Biochemist: The target is a PH domain-containing protein from Hyphomicrobiales: MASIQEAPSKLVLKAGSTTLTFDKDSGKAILQQKMLLWNKKPVEFPLSEIDDIAVKSDVDGMSGAPIHHSVMHRRNGEITVLTTEEAKDAAETVKKLRGFVGLQS

The starting nanobody, numbered sequentially along its chain, is: QVQLQESGGGLVQPGGSLRLSCAASGSTSSIDAMGWYRQVPGKERELVATIGRSGRAVFADSARGRFTISRGNAKNTVYLQMNNLKPEDTAVYYCWSYSDSSGTEGTWGQGTQVTVSS

Here is the predicted structure of the unmutated complex.
């Protein structure tokens, strides 16, 4: 469901209605998310504002199934970039994103 | 509004070092990140390094290992230490600041020239 395309200075994650780009040449992250009825305005912020990227696990309140989120933590809030029932997919996404921006495992 | 003042540029021989400073004034409490970009004539500005409020830094590949970035929080100042300078480091270096509340463009300084030549 999620795809990551990676080049030396640019990483693009596409997951559902979310497109996340990390661009080392500009030093910025670009986040585009679609809402059901409209597109959210793209959000740009410096890569250095990302304090952590981690898995957040929970149980879906409607179905009771396990659910896993790949989450970027910023001082001004967190952004979920992938939601999946597959724990390993959330973890692999976190690993690739962390490696690209230079966060320790 | 935030105003940025760069200093520390100049002429240096290959292998030399320079330390750039940037002081922010004005509405500085909202600054979320500061950093440095550079521009060679005829090319777009490119990242050198940025540093966030937590102290985490991001470097362009060309700067990693040779440059360090630090932040003097009491003075709202960012520093770029440039070591082992090469002729391809010649550029105008711009201080940059970013705030979530002020939008995605950020604020630029006037620039300081760094020239690496024998």

Structural biologist: Every structure and binding effect we discuss is a computed prediction, not a measurement.

Biochemist: The first variant combines R53F and R56W in the nanobody's CDR2. What do those arginines touch?

Structural biologist: The starting design has no reliable placement on the target, so I can't say. The variant ranks lower and is dropped. It has no reliable placement either, so contacts offer no explanation.

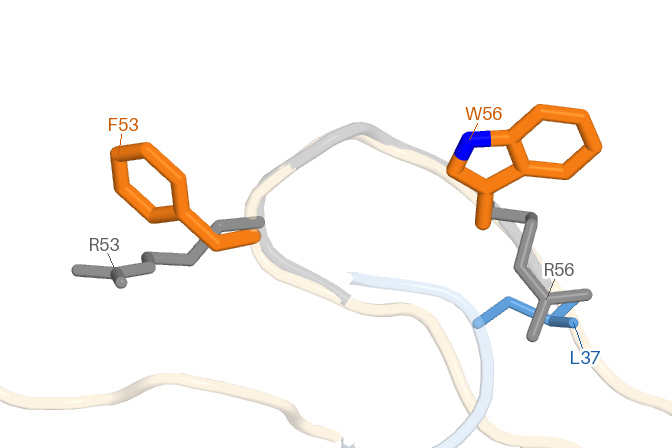
R53F and R56W near target Leu37, with the old binder laid onto the new pose; old side chains are gray, new ones orange and target residues blue. The close-ups each come from a single predicted structure, whose polar contacts are dashed; only those that persist from model to model count as bonds in the text.

Biochemist: What about Y98W, in CDR3?

Structural biologist: Tyr98 likewise has no contacts I can trust. This variant comes out ahead in the prediction and becomes the running best. A credible complex emerges, with Trp98 against target Phe45, Pro46 and Glu49. The broad indole probably anchors the loop on that partly nonpolar patch.

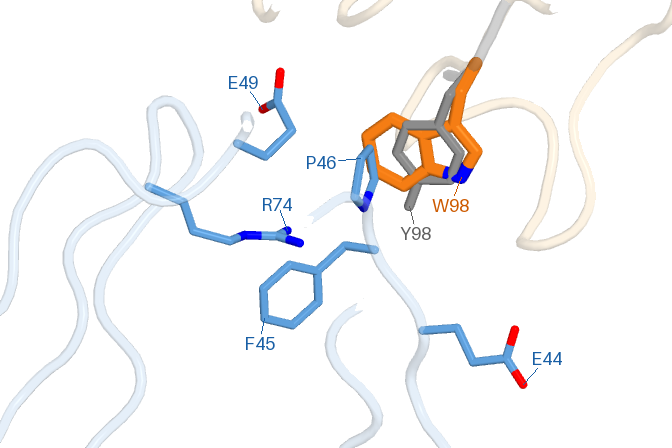
Y98W with target Phe45, Pro46 and Glu49.

Biochemist: And W98K at the same position?

Structural biologist: It removes the ring covering those three residues. The variant ranks far lower, and the docking becomes uncertain. Lysine might complement target Glu49, but apparently cannot substitute for a large, flat surface.

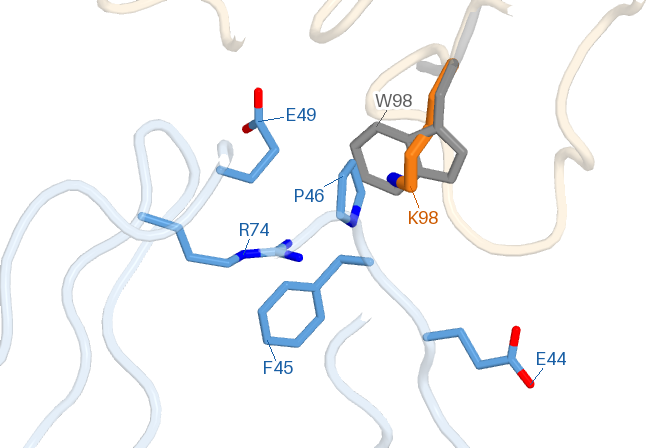
W98K overlaid on the earlier pose, by target Phe45, Pro46 and Glu49.

Biochemist: How does D100N fare, also in CDR3?

Structural biologist: Asp100 forms a salt bridge with target Arg74 and a hydrogen bond with target Asn76. The variant is expected to be a much weaker binder, with no dependable pose. Asparagine has nearly the same shape, so the lost charge is the likely cause.

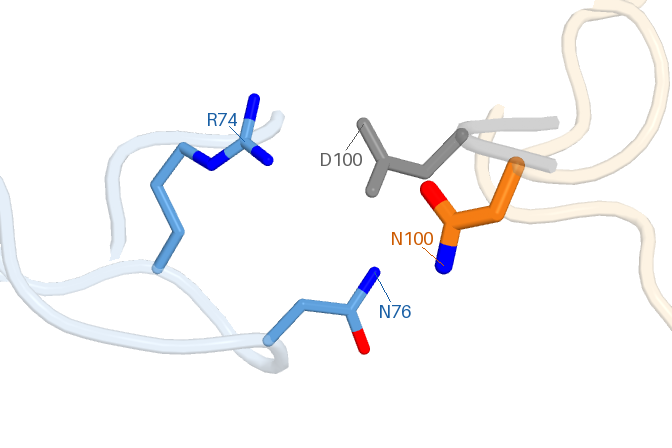
D100N overlaid on the earlier pose, by target Arg74 and Asn76.

Biochemist: What does R53Y do?

Structural biologist: The binder's Arg53 lies against target Arg75, putting two positive charges together. This variant ranks far higher and is the new running best. Tyr53 keeps that contact and adds a hydrogen bond, involving backbone, to target Glu49. The binder's Ala33 shifts from target Pro46 to Glu49, and Asp100 settles against Asn76. Presumably the ring preserves the packing while removing the repulsion.

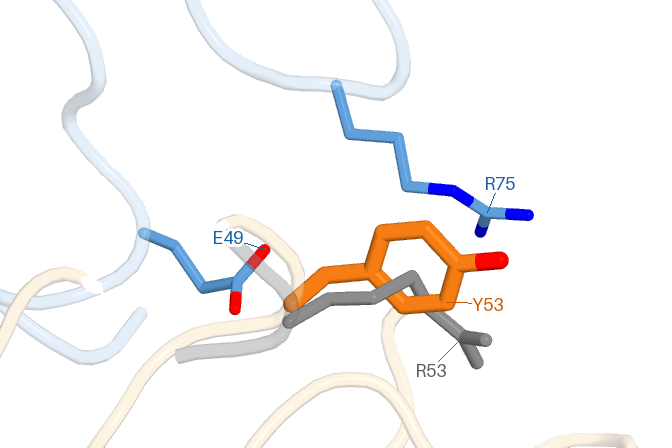
R53Y with target Glu49 and Arg75.

Biochemist: Next come G52R and R56S together, both in CDR2.

Structural biologist: Gly52 grazes target Ser48 and Glu49. Arg56 hydrogen-bonds to the backbone of target Leu47, Ile50 and Val101, and rests on Leu103. The pair falls far behind in the prediction, without a trustworthy pose. Crowding at 52 or lost bonds at 56 could each be responsible.

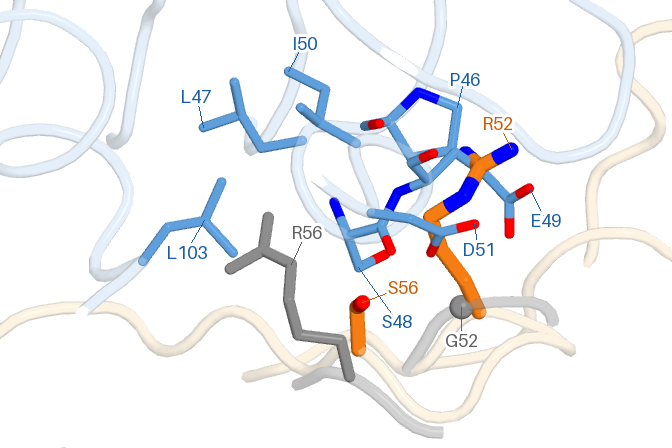
G52R and R56S overlaid on the earlier pose, by target Leu47, Ser48, Glu49 and Ile50.

Biochemist: And V58Q with W98Y?

Structural biologist: Val58, in CDR2, sits against target Leu47 and Ser48, while Trp98 covers the Phe45 and Pro46 patch. This variant ranks much lower and cannot be placed reliably. Both replacements plausibly reduce nonpolar contact, though I can't divide the blame.

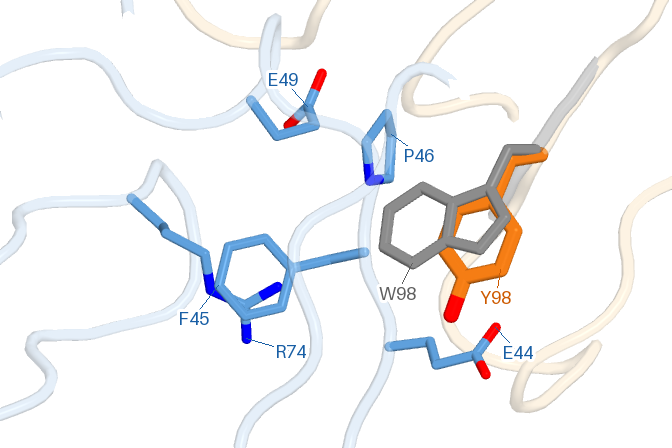
W98Y overlaid on the earlier pose, by target Phe45, Pro46 and Glu49.

Biochemist: What happens with T104K, further along CDR3?

Structural biologist: Thr104 touches target Glu44. The variant ranks about level, so the running best keeps threonine. Lys104 retains the contact and adds a hydrogen bond, involving backbone, to target Lys28. No salt bridge to Glu44 appears, which may be why the charge brings nothing.

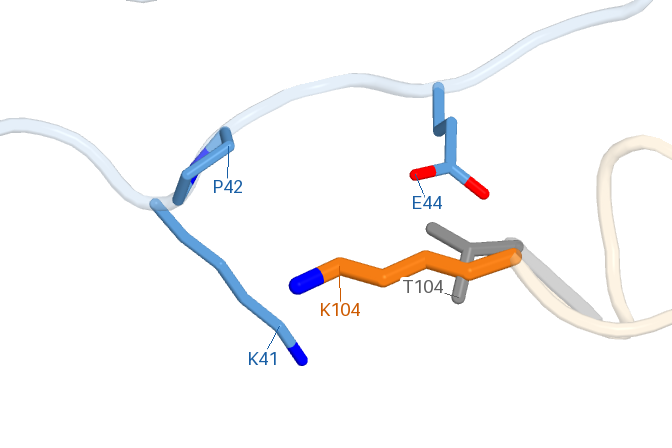
T104K with target Lys41, Pro42 and Glu44.

Biochemist: How about V58K by itself?

Structural biologist: That replaces the valine touching target Leu47 and Ser48. A much weaker binder is expected, and the pose is no longer dependable. Lysine probably fits poorly, bringing charge to a nonpolar contact with target Lys24 nearby.

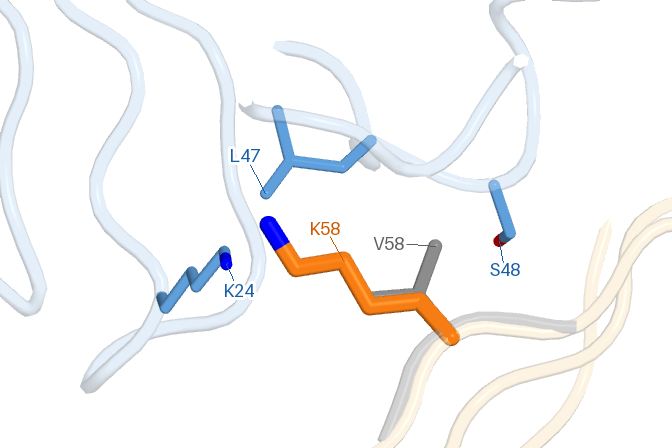
V58K overlaid on the earlier pose, by target Lys24, Leu47 and Ser48.

Biochemist: And R56K?

Structural biologist: Arg56 supplies those hydrogen bonds to the target backbone at Leu47, Ile50 and Val101. The variant ranks far lower, with no convincing placement. Charge alone seems insufficient: arginine's guanidinium can reach several carbonyls at once, in a geometry that lysine's single amine cannot copy.

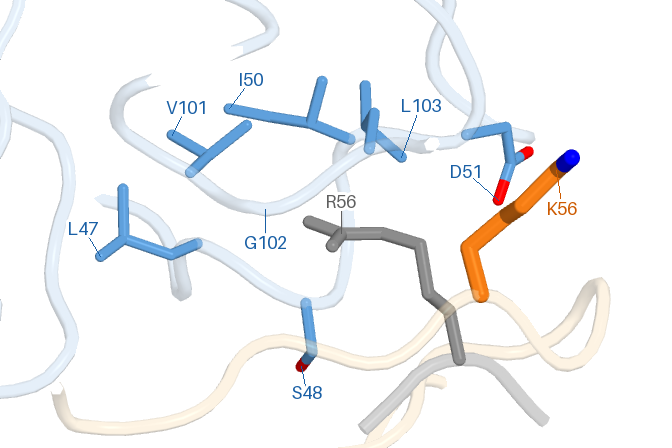
R56K with target Leu47, Ile50, Val101 and Leu103.

Biochemist: What of I51L with D100K?

Structural biologist: Ile51, in CDR2, only brushes target Ser48, whereas Asp100 engages target Arg74 and Asn76. This variant comes out far behind in the prediction, its position unresolved. I suspect the charge reversal beside Arg74, given D100N, but the leucine is not tested alone.

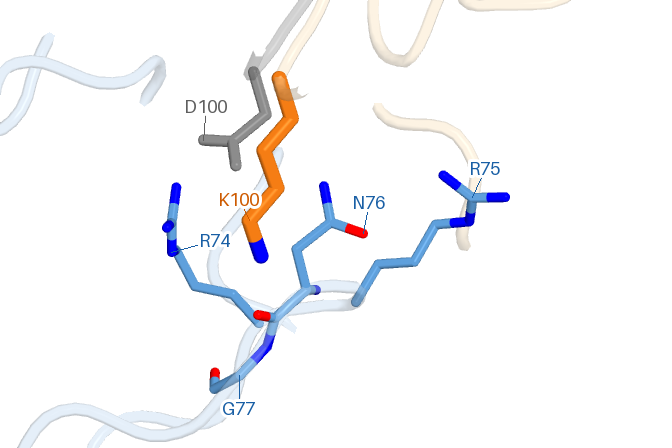
D100K overlaid on the earlier pose, by target Arg74, Arg75 and Asn76.

Biochemist: Where does R56V land?

Structural biologist: It takes away the arginine's backbone bonds and its contact with target Leu103. The variant ranks lower, though it still docks. Val56 touches target Asp51 instead. The binder's Ala33 moves back from Glu49 to Pro46, Tyr53 loses its bond to Glu49, and Thr104 leaves Glu44. Losing the arginine seems to loosen the wider interface.

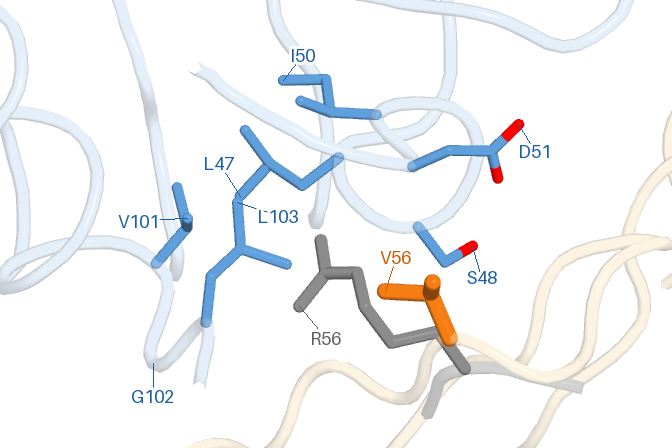
R56V with target Leu47, Ile50, Asp51 and Leu103.

Biochemist: And S54D, in the same loop?

Structural biologist: Ser54 hydrogen-bonds to target Asp51. This one is expected to be a far weaker binder and has no settled pose. The likely reason is that a hydroxyl donor gives way to a carboxylate facing another carboxylate.

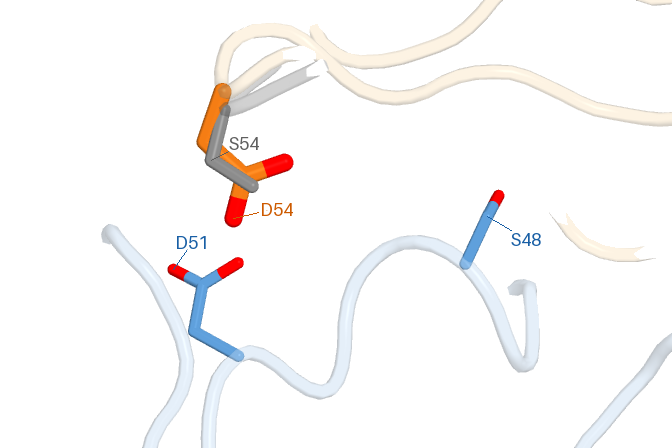
S54D overlaid on the earlier pose, by target Ser48 and Asp51.

Biochemist: What does the prediction make of R56Y?

Structural biologist: Again we start from arginine bonded to target Leu47, Ile50 and Val101. The variant ranks much lower. Tyr56 touches target Ser48 and Leu103 and keeps the bond to Val101, but the others vanish, as does Ala33's contact with Glu49. One hydroxyl apparently cannot replace the network, although the contacts don't explain why valine suffers less.

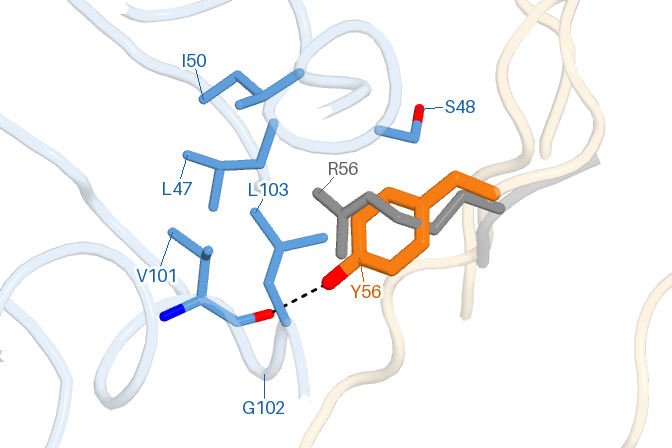
R56Y with target Leu47, Ser48, Val101 and Leu103.

Biochemist: How about I51M?

Structural biologist: Ile51 has only that glancing contact with target Ser48. The ranking is essentially unchanged, and isoleucine stays. Met51 is just as peripheral, so this position probably contributes little directly. A close approach between the binder's Asp32 and target Glu49, both negative, disappears without evident benefit.

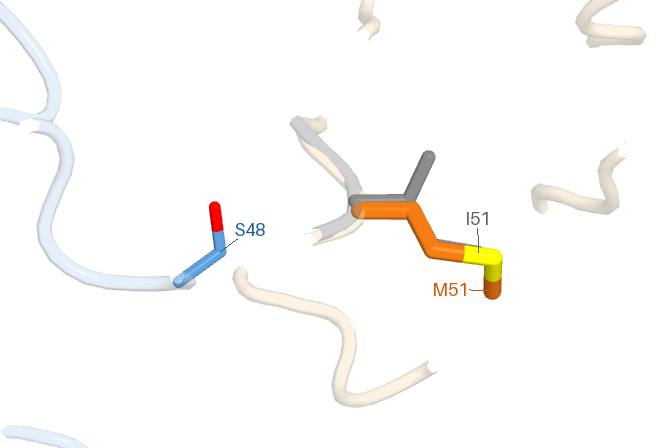
I51M with target Ser48.

Biochemist: Now V58F together with D100E.

Structural biologist: Val58 contacts target Leu47 and Ser48, and Asp100 holds target Arg74 and Asn76. The variant ranks higher, and both replacements enter the running best. Phe58 keeps valine's partners and also reaches target Lys24 and Val101. Glu100 preserves the aspartate's interactions, while Tyr53 gains a hydrogen bond to target Arg75. The ring's wider coverage is a plausible explanation, but neither replacement is tested separately.

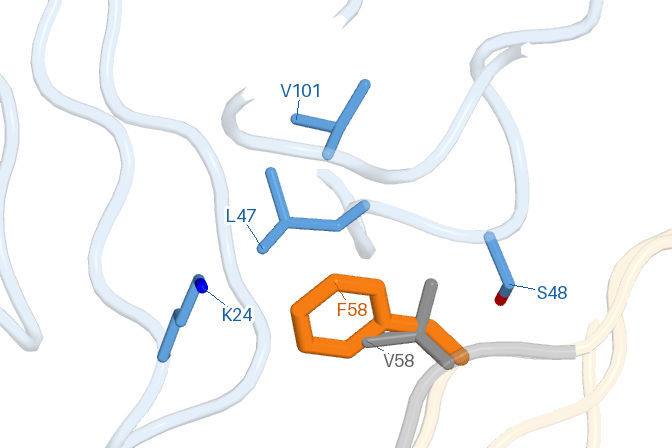
V58F with target Lys24, Leu47, Ser48 and Val101.

Biochemist: What about R56I with F58Q?

Structural biologist: Arg56 binds the target backbone, and Phe58 spans target Lys24, Leu47, Ser48 and Val101. The pair comes out far behind in the prediction, with no credible docking. Isoleucine cannot donate side-chain hydrogen bonds and glutamine lacks the nonpolar ring, so either or both may matter.

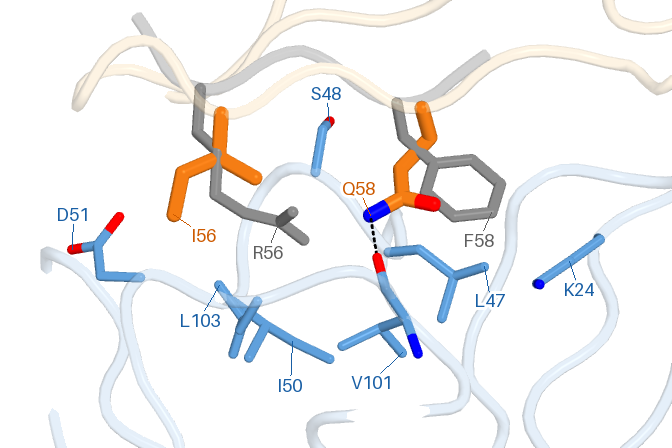
R56I and F58Q with target Lys24, Leu47, Ile50 and Val101.

Biochemist: And Y53D?

Structural biologist: Tyr53 lies along target Arg75 and hydrogen-bonds to both it and Glu49. The variant ranks far lower. Asp53 still touches Arg75 and even forms a salt bridge with it, but the bond to Glu49 goes, along with Ala33's contact there. With acidic Glu49 near basic Arg75, a neutral ring may suit this spot better than either charge.

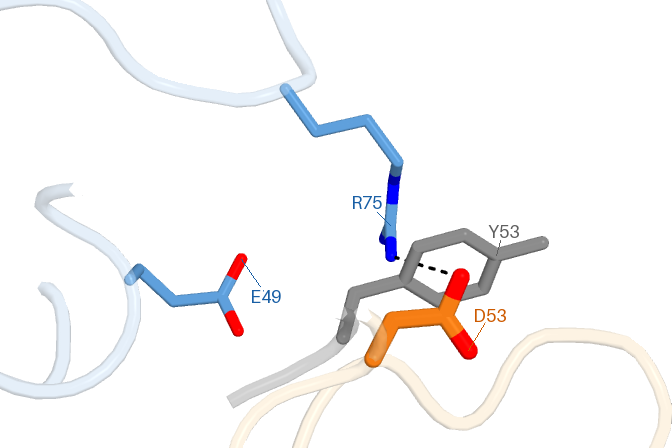
Y53D with target Glu49 and Arg75.

Biochemist: Which design is the best overall?

Structural biologist: The one carrying R53Y, V58F, Y98W and D100E: QVQLQESGGGLVQPGGSLRLSCAASGSTSSIDAMGWYRQVPGKERELVATIGYSGRAFFADSARGRFTISRGNAKNTVYLQMNNLKPEDTAVYYCWSWSESSGTEGTWGQGTQVTVSS

It ranks far higher than the start, although its predicted interface is only moderately certain.

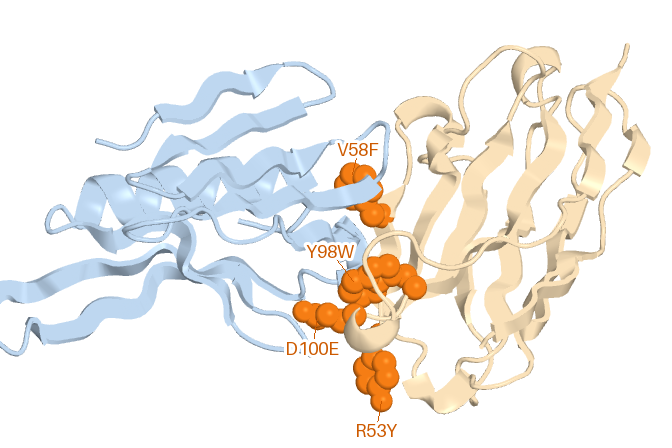
The final complex, with the target pale blue, the binder pale orange and side chains that differ from the start as orange spheres.

Biochemist: So what does this target want from a binder?

Structural biologist: The predictions favor tryptophan at binder position 98, over target Phe45 and Pro46, and tyrosine at 53, against target Arg75 and Glu49. Position 58 favors a nonpolar side chain by target Leu47, with phenylalanine in the best design. The polar anchors are arginine at 56 for the target's backbone, serine at 54 for its Asp51, and an acid at 100 for its Arg74.

Supporting contacts, untested by replacement, include the binder's Asp32 with target Arg75, Thr50 with Ser48, Trp96 with Pro46, and framework Tyr37 and Leu47 with the target loop around Ser26.

The predictions argue against charge at 53, lysine at 58 or 98, an acid at 54, losing the acid at 100, and every substitute tried for Arg56, even lysine. Methionine at 51 and lysine at 104 make little difference.